Mutational analysis of a minibinder against a hemerythrin-like protein

The starting design was an 82-residue minibinder that lay against helices and a loop of its target, a hemerythrin-like metal-binding protein from Cyanophyceae. All structures and outcomes described here were predicted by computation, and none was tested by experiment.

Target sequence: MAIAYWRDEYCTGHQQVDQEHQTLFTLVNTLHDAMIQQADHATLITLLDTLANHTVQHFQSEEELMVAARYPDYARHKQSHDRLKTKVNNLLSQFNCQEIQISLELTEFLTEWLSHHIKGEDQKMIQFFHTQSPLQSSSMVSV

Starting binder sequence: GRYNFILRPRQVGDLTVAAVLKIVIPEEKYDKDGGTATITVDILDADGNVLDTVTKSGEFNDTDDAFDTAFALRDRVVAALQ

Computed backbone of the complex, before any changes:
Amino acid sequence: MAIAYWRDEYCTGHQQVDQEHQTLFTLVNTLHDAMIQQADHATLITLLDTLANHTVQHFQSEEELMVAARYPDYARHKQSHDRLKTKVNNLLSQFNCQEIQISLELTEFLTEWLSHHIKGEDQKMIQFFHTQSPLQSSSMVSV
Amino acid sequence: GRYNFILRPRQVGDLTVAAVLKIVIPEEKYDKDGGTATITVDILDADGNVLDTVTKSGEFNDTDDAFDTAFALRDRVVAALQ
């Protein structure tokens, strides 16, 4: 059962970014389903590690886009990425050492954080990118 | 959102020291990693009855500090029972 449903309001209009966001929601849902099915600890750690690695790769992809576009708020946006990367790595370490239980609270936390980041900071980033290409403006541009 | 994290229990003789970290993050603080935390540490007997409870609440601006504080409170209760 999916906990992180993709919604049209998450769509930024940028094909690469939207596909990467959908991949992250798919991984969160896979982890959530594995918890519901009572998968063993090693399986849950593997899925969380996969989600963490894809999160890092996605943030790097966005940072490269921001640098290429000379995004003025790059430093603040990257700071948000760095904070989440650190948090995910610390949670993974604590779950791997069993200092905290892996639970549905984790997937709810990650889903809510992703949703806020996508609807806030990522939407602002993409809106800036669209202002940098006025010759390519069309009715298909997302706002 | 509201999250309850169950920390690894500790054993002191026949007693169990059980801790839960409750985090509340307002919608506007997700990007700043801030919120409020309540740490509840129960001392349980062998039958699971709660003999005593220690609670600490406060604001945080780094979720990792909230976890560290919760681990430290649990471990301080363990030390007090030894």

The binder's Ile6 and Arg8 paired backbone to backbone with Gln101 and Glu99 in the target loop, and its Arg8, Arg10 and Arg74 formed salt bridges with Glu99. The binder helix rested on target Lys87, Asn90, Leu91, Gln94 and Ile100, while the loop carrying binder Tyr30 reached target Trp113 and His116. Each variant was made from, and compared with, the best design so far, called the parent.

The first variant combined F5W, D31Q and D64N. Phe5, on the first strand, had no steady target contact, the loop residue Asp31 lay near the like-charged target Glu121, and the helix residue Asp64 hydrogen-bonded to target Asn90. Together the mutations made for a better predicted binder, which became the parent. Trp5 packed against target Ile100, Glu105 and Leu106, Gln31 rested on Glu121, and Asn64 kept the bond to Asn90. Added burial or relief of repulsion may have helped, but the contributions could not be separated.

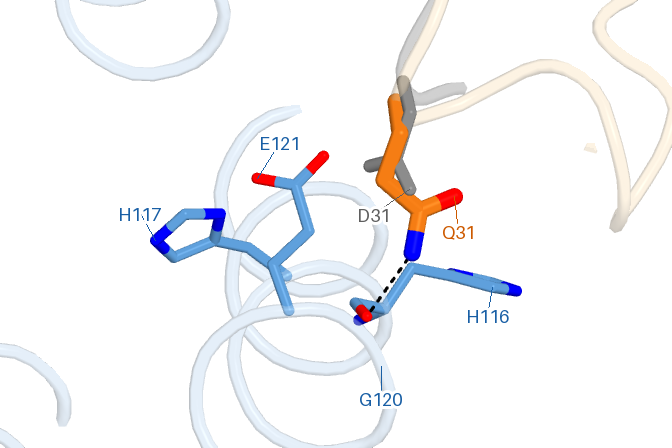
D31Q near target His116, His117 and Glu121, with the old side chain in gray, the new one in orange and target residues in blue. In every panel, a dashed line is a polar contact in that particular model; only those that persist from model to model count as bonds in the text.

N64K replaced the asparagine bonded to target Asn90. Predicted binding improved, and the mutation was carried forward. Lys64 only grazed Asn90, while binder Lys32 gained a backbone hydrogen bond to target Lys87. The local contacts did not explain the gain, which may have been indirect.

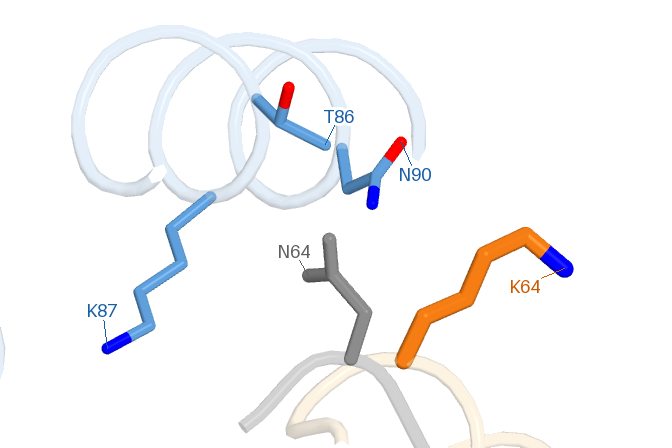
N64K beside target Thr86, Lys87 and Asn90.

L7R changed a loop leucine that lightly brushed target Glu99 and Ile100. The variant lost heavily to the parent on predicted affinity and could not be placed reliably on the target. Such slight contacts hardly explained the loss; perhaps Leu7 positioned its neighbors for backbone pairing.

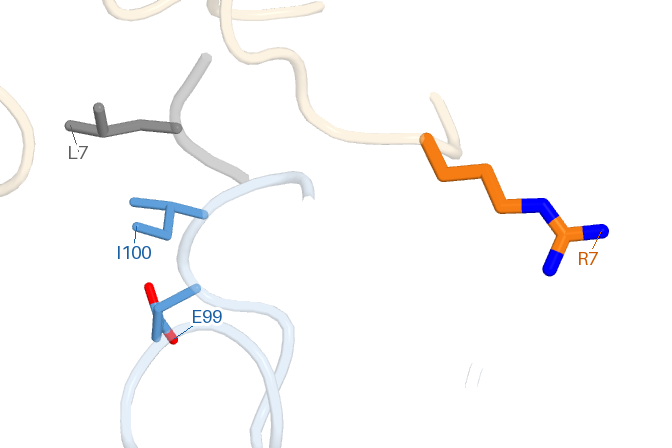
L7R laid onto the parent's pose, with target Glu99 and Ile100.

D33Y exchanged a loop aspartate that formed salt bridges with target Arg83 and Lys87. Binding was predicted to deteriorate sharply, and no dependable pose emerged. A bulky, neutral tyrosine presumably could not replace a carboxylate between these positive charges.

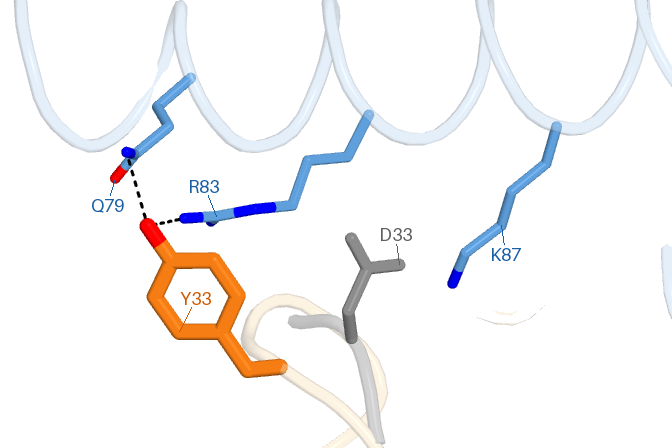
D33Y with target Gln79, Arg83 and Lys87.

Q31L altered the same loop. In the parent, Gln31 made backbone hydrogen bonds to target Ser80 and Arg83, bonded to the backbone of Trp113, and lay against Trp113, His117 and Glu121. With leucine present, the modelled hold loosened greatly, leaving the binder's placement uncertain. Leucine is similar in size, so the likely cause was a side chain unable to hydrogen-bond in a polar site.

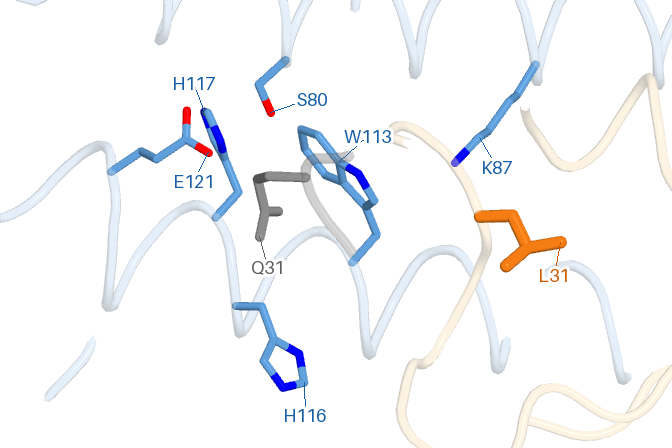
Q31L laid onto the parent's pose, among target Ser80, Trp113, His117 and Glu121.

W5F restored the original residue where Trp5 now touched target Leu91, Phe95, Ile100, Glu105 and Leu106. The variant performed far worse than the parent in the predictions. Phe5 reached only target Ile100 and Phe109, and binder Gln31 lost its packing against target Trp113. The larger indole ring apparently filled this mostly hydrophobic patch better.

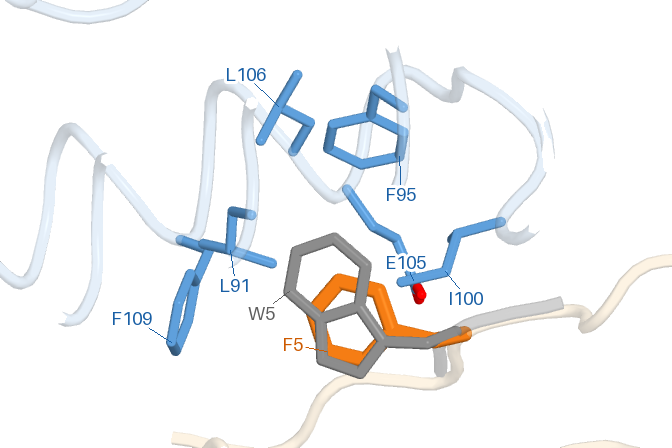
W5F among target Leu91, Phe95, Ile100, Leu106 and Phe109.

W5F was then combined with Q31D and T63Y. Trp5 and Gln31 had the contacts just described, and the helix residue Thr63 leaned on target Lys87. The combination made for a much worse predicted binder. Phe5 scarcely met target Leu91, and Asp31 kept a backbone bond to target Arg83 but sat near the negative Glu121. Tyr63 packed against target Lys87 and Phe109, and binder Tyr3 gained contact with target Glu105. Since W5F alone had caused a large loss, the other mutations could not be judged.

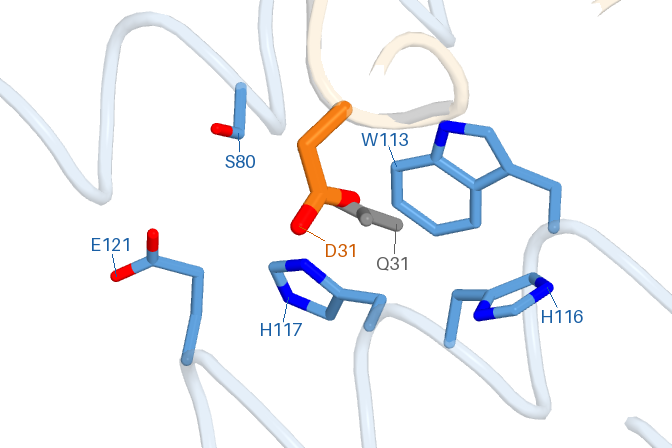
Q31D with target Ser80, Trp113, His117 and Glu121.

T63F changed only the threonine resting on target Lys87. Computed binding improved, and this variant became the parent. Phe63 kept that contact and added target Leu91 and Phe109, although binder Tyr3 lost its hydrogen bond to target Glu112 and binder Arg8 its contact with target Gln98. The ring's wider hydrophobic coverage probably outweighed those losses.

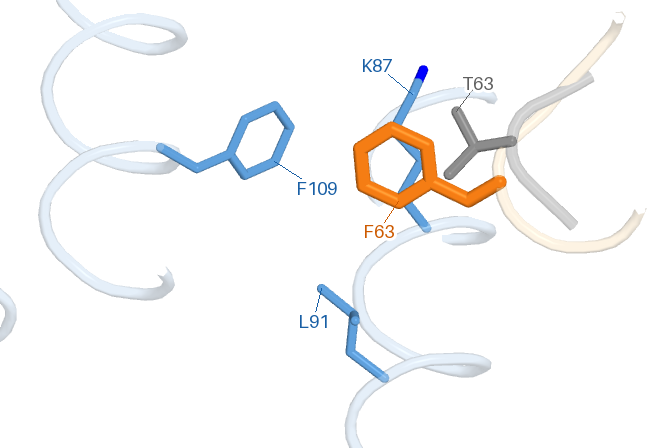
T63F against target Lys87, Leu91 and Phe109.

I6T replaced a first-strand isoleucine that packed against target Gln101 and paired with its backbone. The variant tied on predicted affinity, so the parent was kept. Thr6 made only glancing contact with target Glu99, Ile100 and Gln101, suggesting that the isoleucine's closer contacts were dispensable.

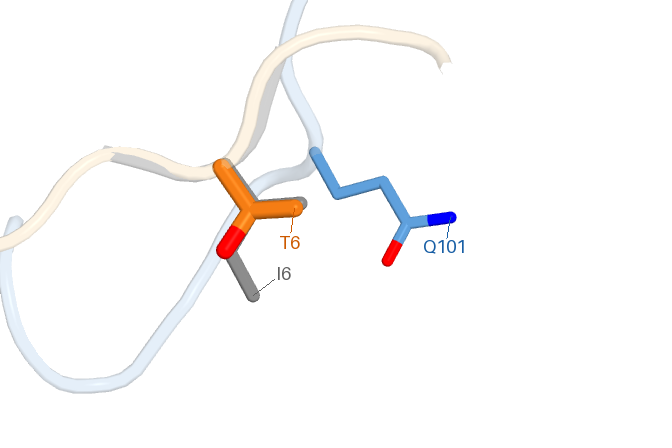
I6T beside target Gln101.

F63E put a carboxylate in place of the ring touching target Lys87, Leu91 and Phe109. Binding was expected to deteriorate severely. Glu63 touched only Lys87, binder Glu27 parted from target His116, and binder Lys32 lost its backbone bond to Lys87. Despite the nearby positive charge, the site seemed to favor hydrophobic coverage over an acidic partner.

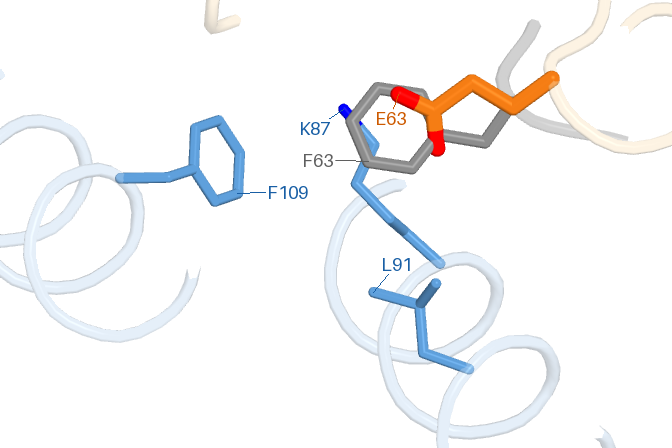
F63E against target Lys87, Leu91 and Phe109.

Y3R changed the first-strand tyrosine lying on target Glu108 and Phe109. With arginine present, the predicted grip weakened greatly. The binder adopted a different pose, in which Arg3 hydrogen-bonded to target Gln16 and formed a salt bridge with target Glu64. The tyrosine probably helped anchor the original pose, and plausible contacts at another site did not compensate.

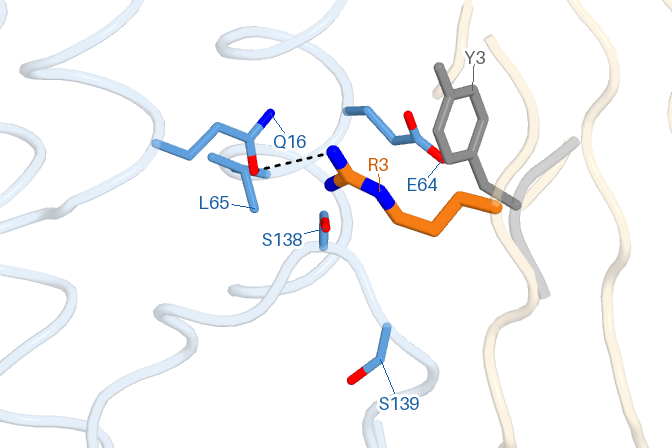
Y3R near target Gln16, Glu64 and Leu65, with the parent laid onto the variant's pose.

N4K altered the adjacent asparagine, whose backbone hydrogen-bonded to target Glu105. The variant was predicted to perform on par with the parent and was not adopted. Lys4 kept the backbone bond but formed no salt bridge with the glutamate, so its charge apparently added little.

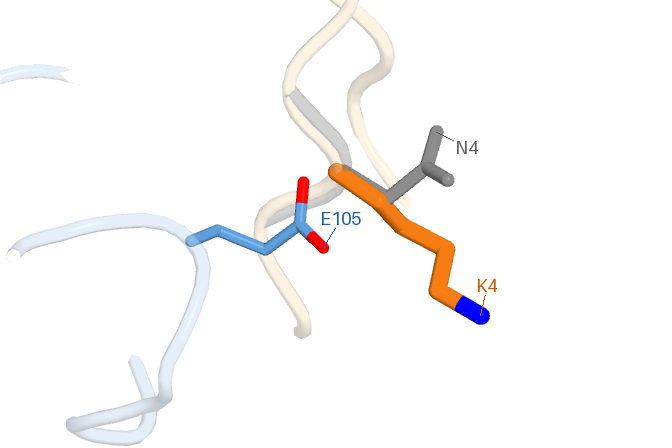
N4K beside target Glu105.

N4F placed an aromatic ring at the same position next to target Glu105. It made for an essentially unchanged binder in the model, and Asn4 stayed. The backbone bond again survived. Because main-chain atoms made this contact, the identity of the side chain probably mattered little.

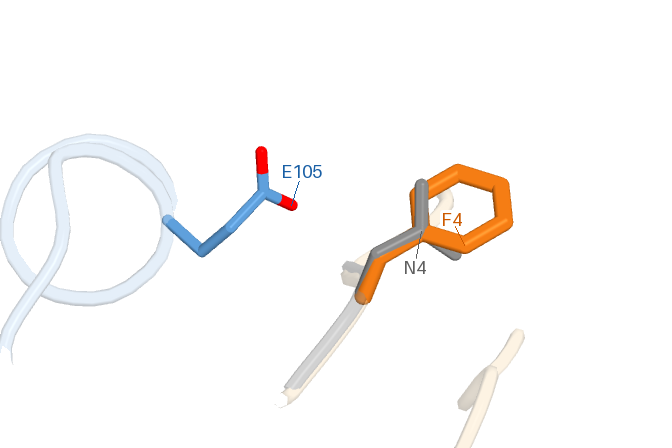
N4F beside target Glu105.

I6T, Q31D and A46K were introduced together. Ile6 paired with target Gln101, Gln31 now also hydrogen-bonded to target His117, and the loop residue Ala46 had no steady target contact. Predicted binding held about level, and the parent remained. Thr6 again touched lightly, and Lys46 found no lasting partner. Asp31, though close to target Glu121, hydrogen-bonded to target Ser80, His116 and His117 and kept the backbone bond to Arg83. Binder Tyr3 and Glu27 gained bonds to target Glu112 and His116, respectively. These polar contacts may have offset the repulsion, making aspartate tolerable in this background.

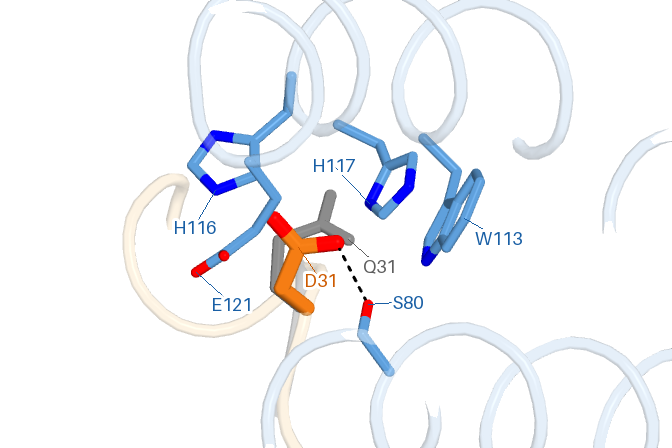
Q31D among target Ser80, His116, His117 and Glu121.

F67Q replaced a helix phenylalanine seated on target Leu91 and Ile100. Against the parent, it lost by a wide margin on computed affinity. Gln67 hydrogen-bonded to target Gln94 instead, and binder Asn4 and Arg8 picked up contacts with target Glu105 and Gln98. However, binder Phe63 left target Leu91, Lys32 lost its bond to target Lys87, and Asp33 lost its salt bridge to target Arg83. The ring thus appeared to support neighboring interactions as well as its own.

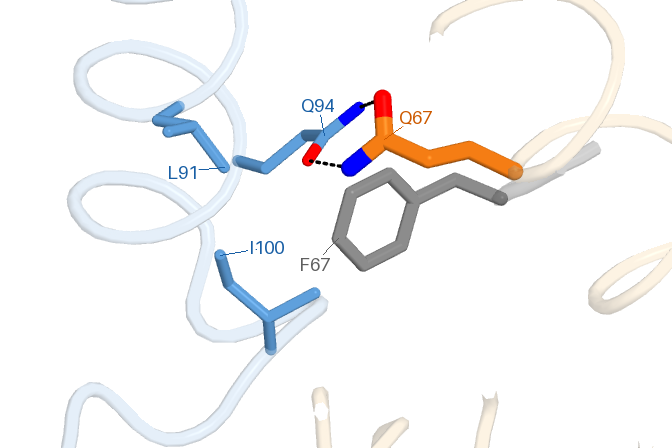
F67Q with target Leu91, Gln94 and Ile100.

F63L substituted a smaller hydrophobic side chain for the ring spanning target Lys87, Leu91 and Phe109. Binding was predicted to deteriorate, though less than with glutamate. Leu63 reached only Lys87; elsewhere, binder Lys64 settled against target Asn90 and binder Ile6 lost its packing with target Gln101. Hydrophobicity alone seemed insufficient without the ring's reach.

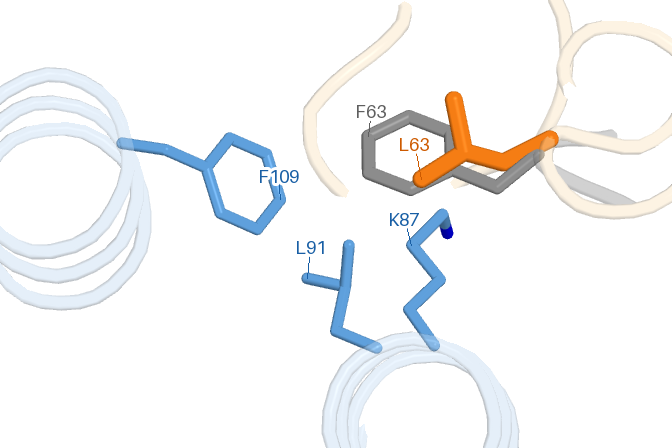
F63L against target Lys87, Leu91 and Phe109.

R74D reversed the charge of a helix arginine paired with target Glu99. With aspartate present, the computed hold slackened drastically, and no trustworthy pose was found. Turning attraction into repulsion was the likely cause.

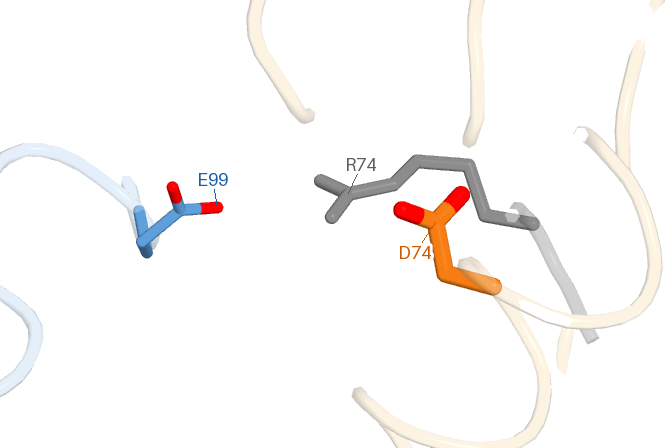
R74D laid onto the parent's pose, beside target Glu99.

Y30H, Q31V and D33L came together in one loop. Tyr30 had lain against target Phe109, Glu112, Trp113 and His116, Gln31 had occupied its polar site, and Asp33 had bridged target Arg83 and Lys87. The variant was predicted to perform far worse than the parent and had no reliable placement. No mutation could be singled out, although the result agreed with the earlier losses at positions 31 and 33.

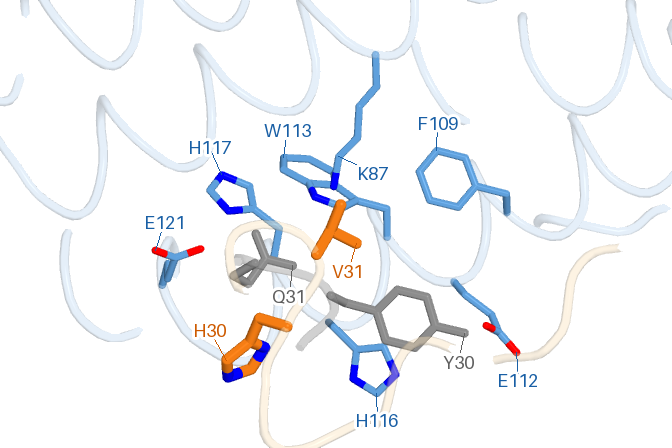
Q31V and Y30H with target Phe109, Glu112, Trp113, His116 and His117.

R10I removed a second-strand arginine that formed a salt bridge with target Glu99. It made for a binder of about equal predicted strength, and the parent was retained. Ile10 had no steady target contact, and binder Glu27 lost its packing against target His116. Binder Arg8 and Arg74 may have been enough to satisfy Glu99.

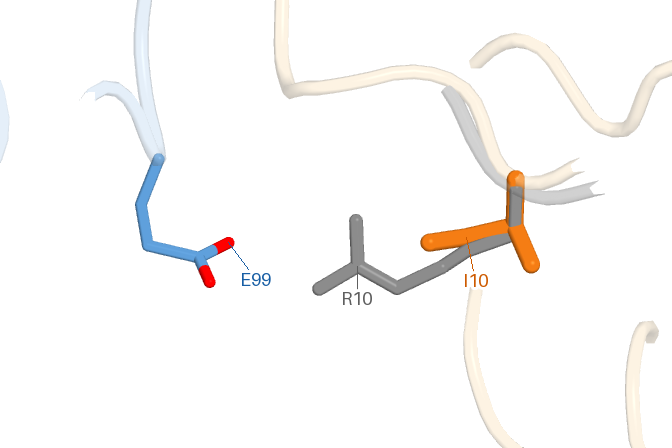
R10I near target Glu99.

The best design overall was the T63F variant, which differed from the start by F5W, D31Q, T63F and D64K. It was predicted to bind far better than the starting design, and its interface was modelled with confidence.

Final binder sequence: GRYNWILRPRQVGDLTVAAVLKIVIPEEKYQKDGGTATITVDILDADGNVLDTVTKSGEFNDFKDAFDTAFALRDRVVAALQ

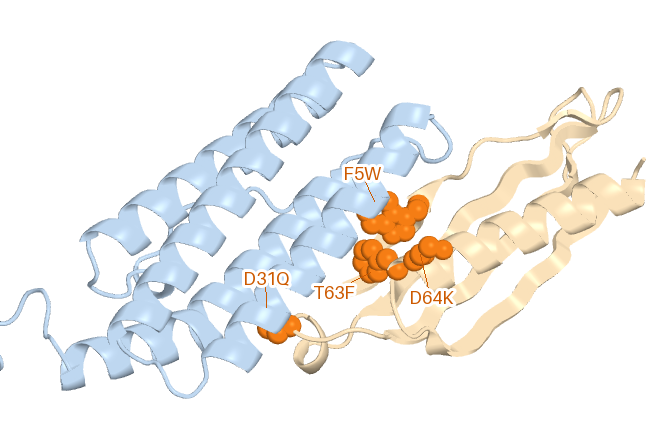
The final complex, with the target in pale blue, the binder in pale orange and side chains that differ from the start as orange spheres.

Against this target, the predictions favored large aromatic side chains over the hydrophobic surface formed by its Leu91, Ile100, Leu106 and Phe109: tryptophan at binder position 5, phenylalanine at 63 and 67, and tyrosine at 3. In the binder loop beside Tyr30, which was never changed alone, they favored a hydrogen-bonding residue at 31 (glutamine, or aspartate in one combination) and aspartate at 33 facing target Arg83 and Lys87. They also favored arginine at 74 opposite target Glu99 and, for less evident reasons, lysine at 64.

Binder positions 4, 6, 10 and 46 tolerated the substitutions tried. The changes to avoid, according to the predictions, were smaller or more polar replacements for the aromatic anchors, a nonpolar residue at 31, loss of the carboxylate at 33, an acid at 74, and arginine in place of Leu7.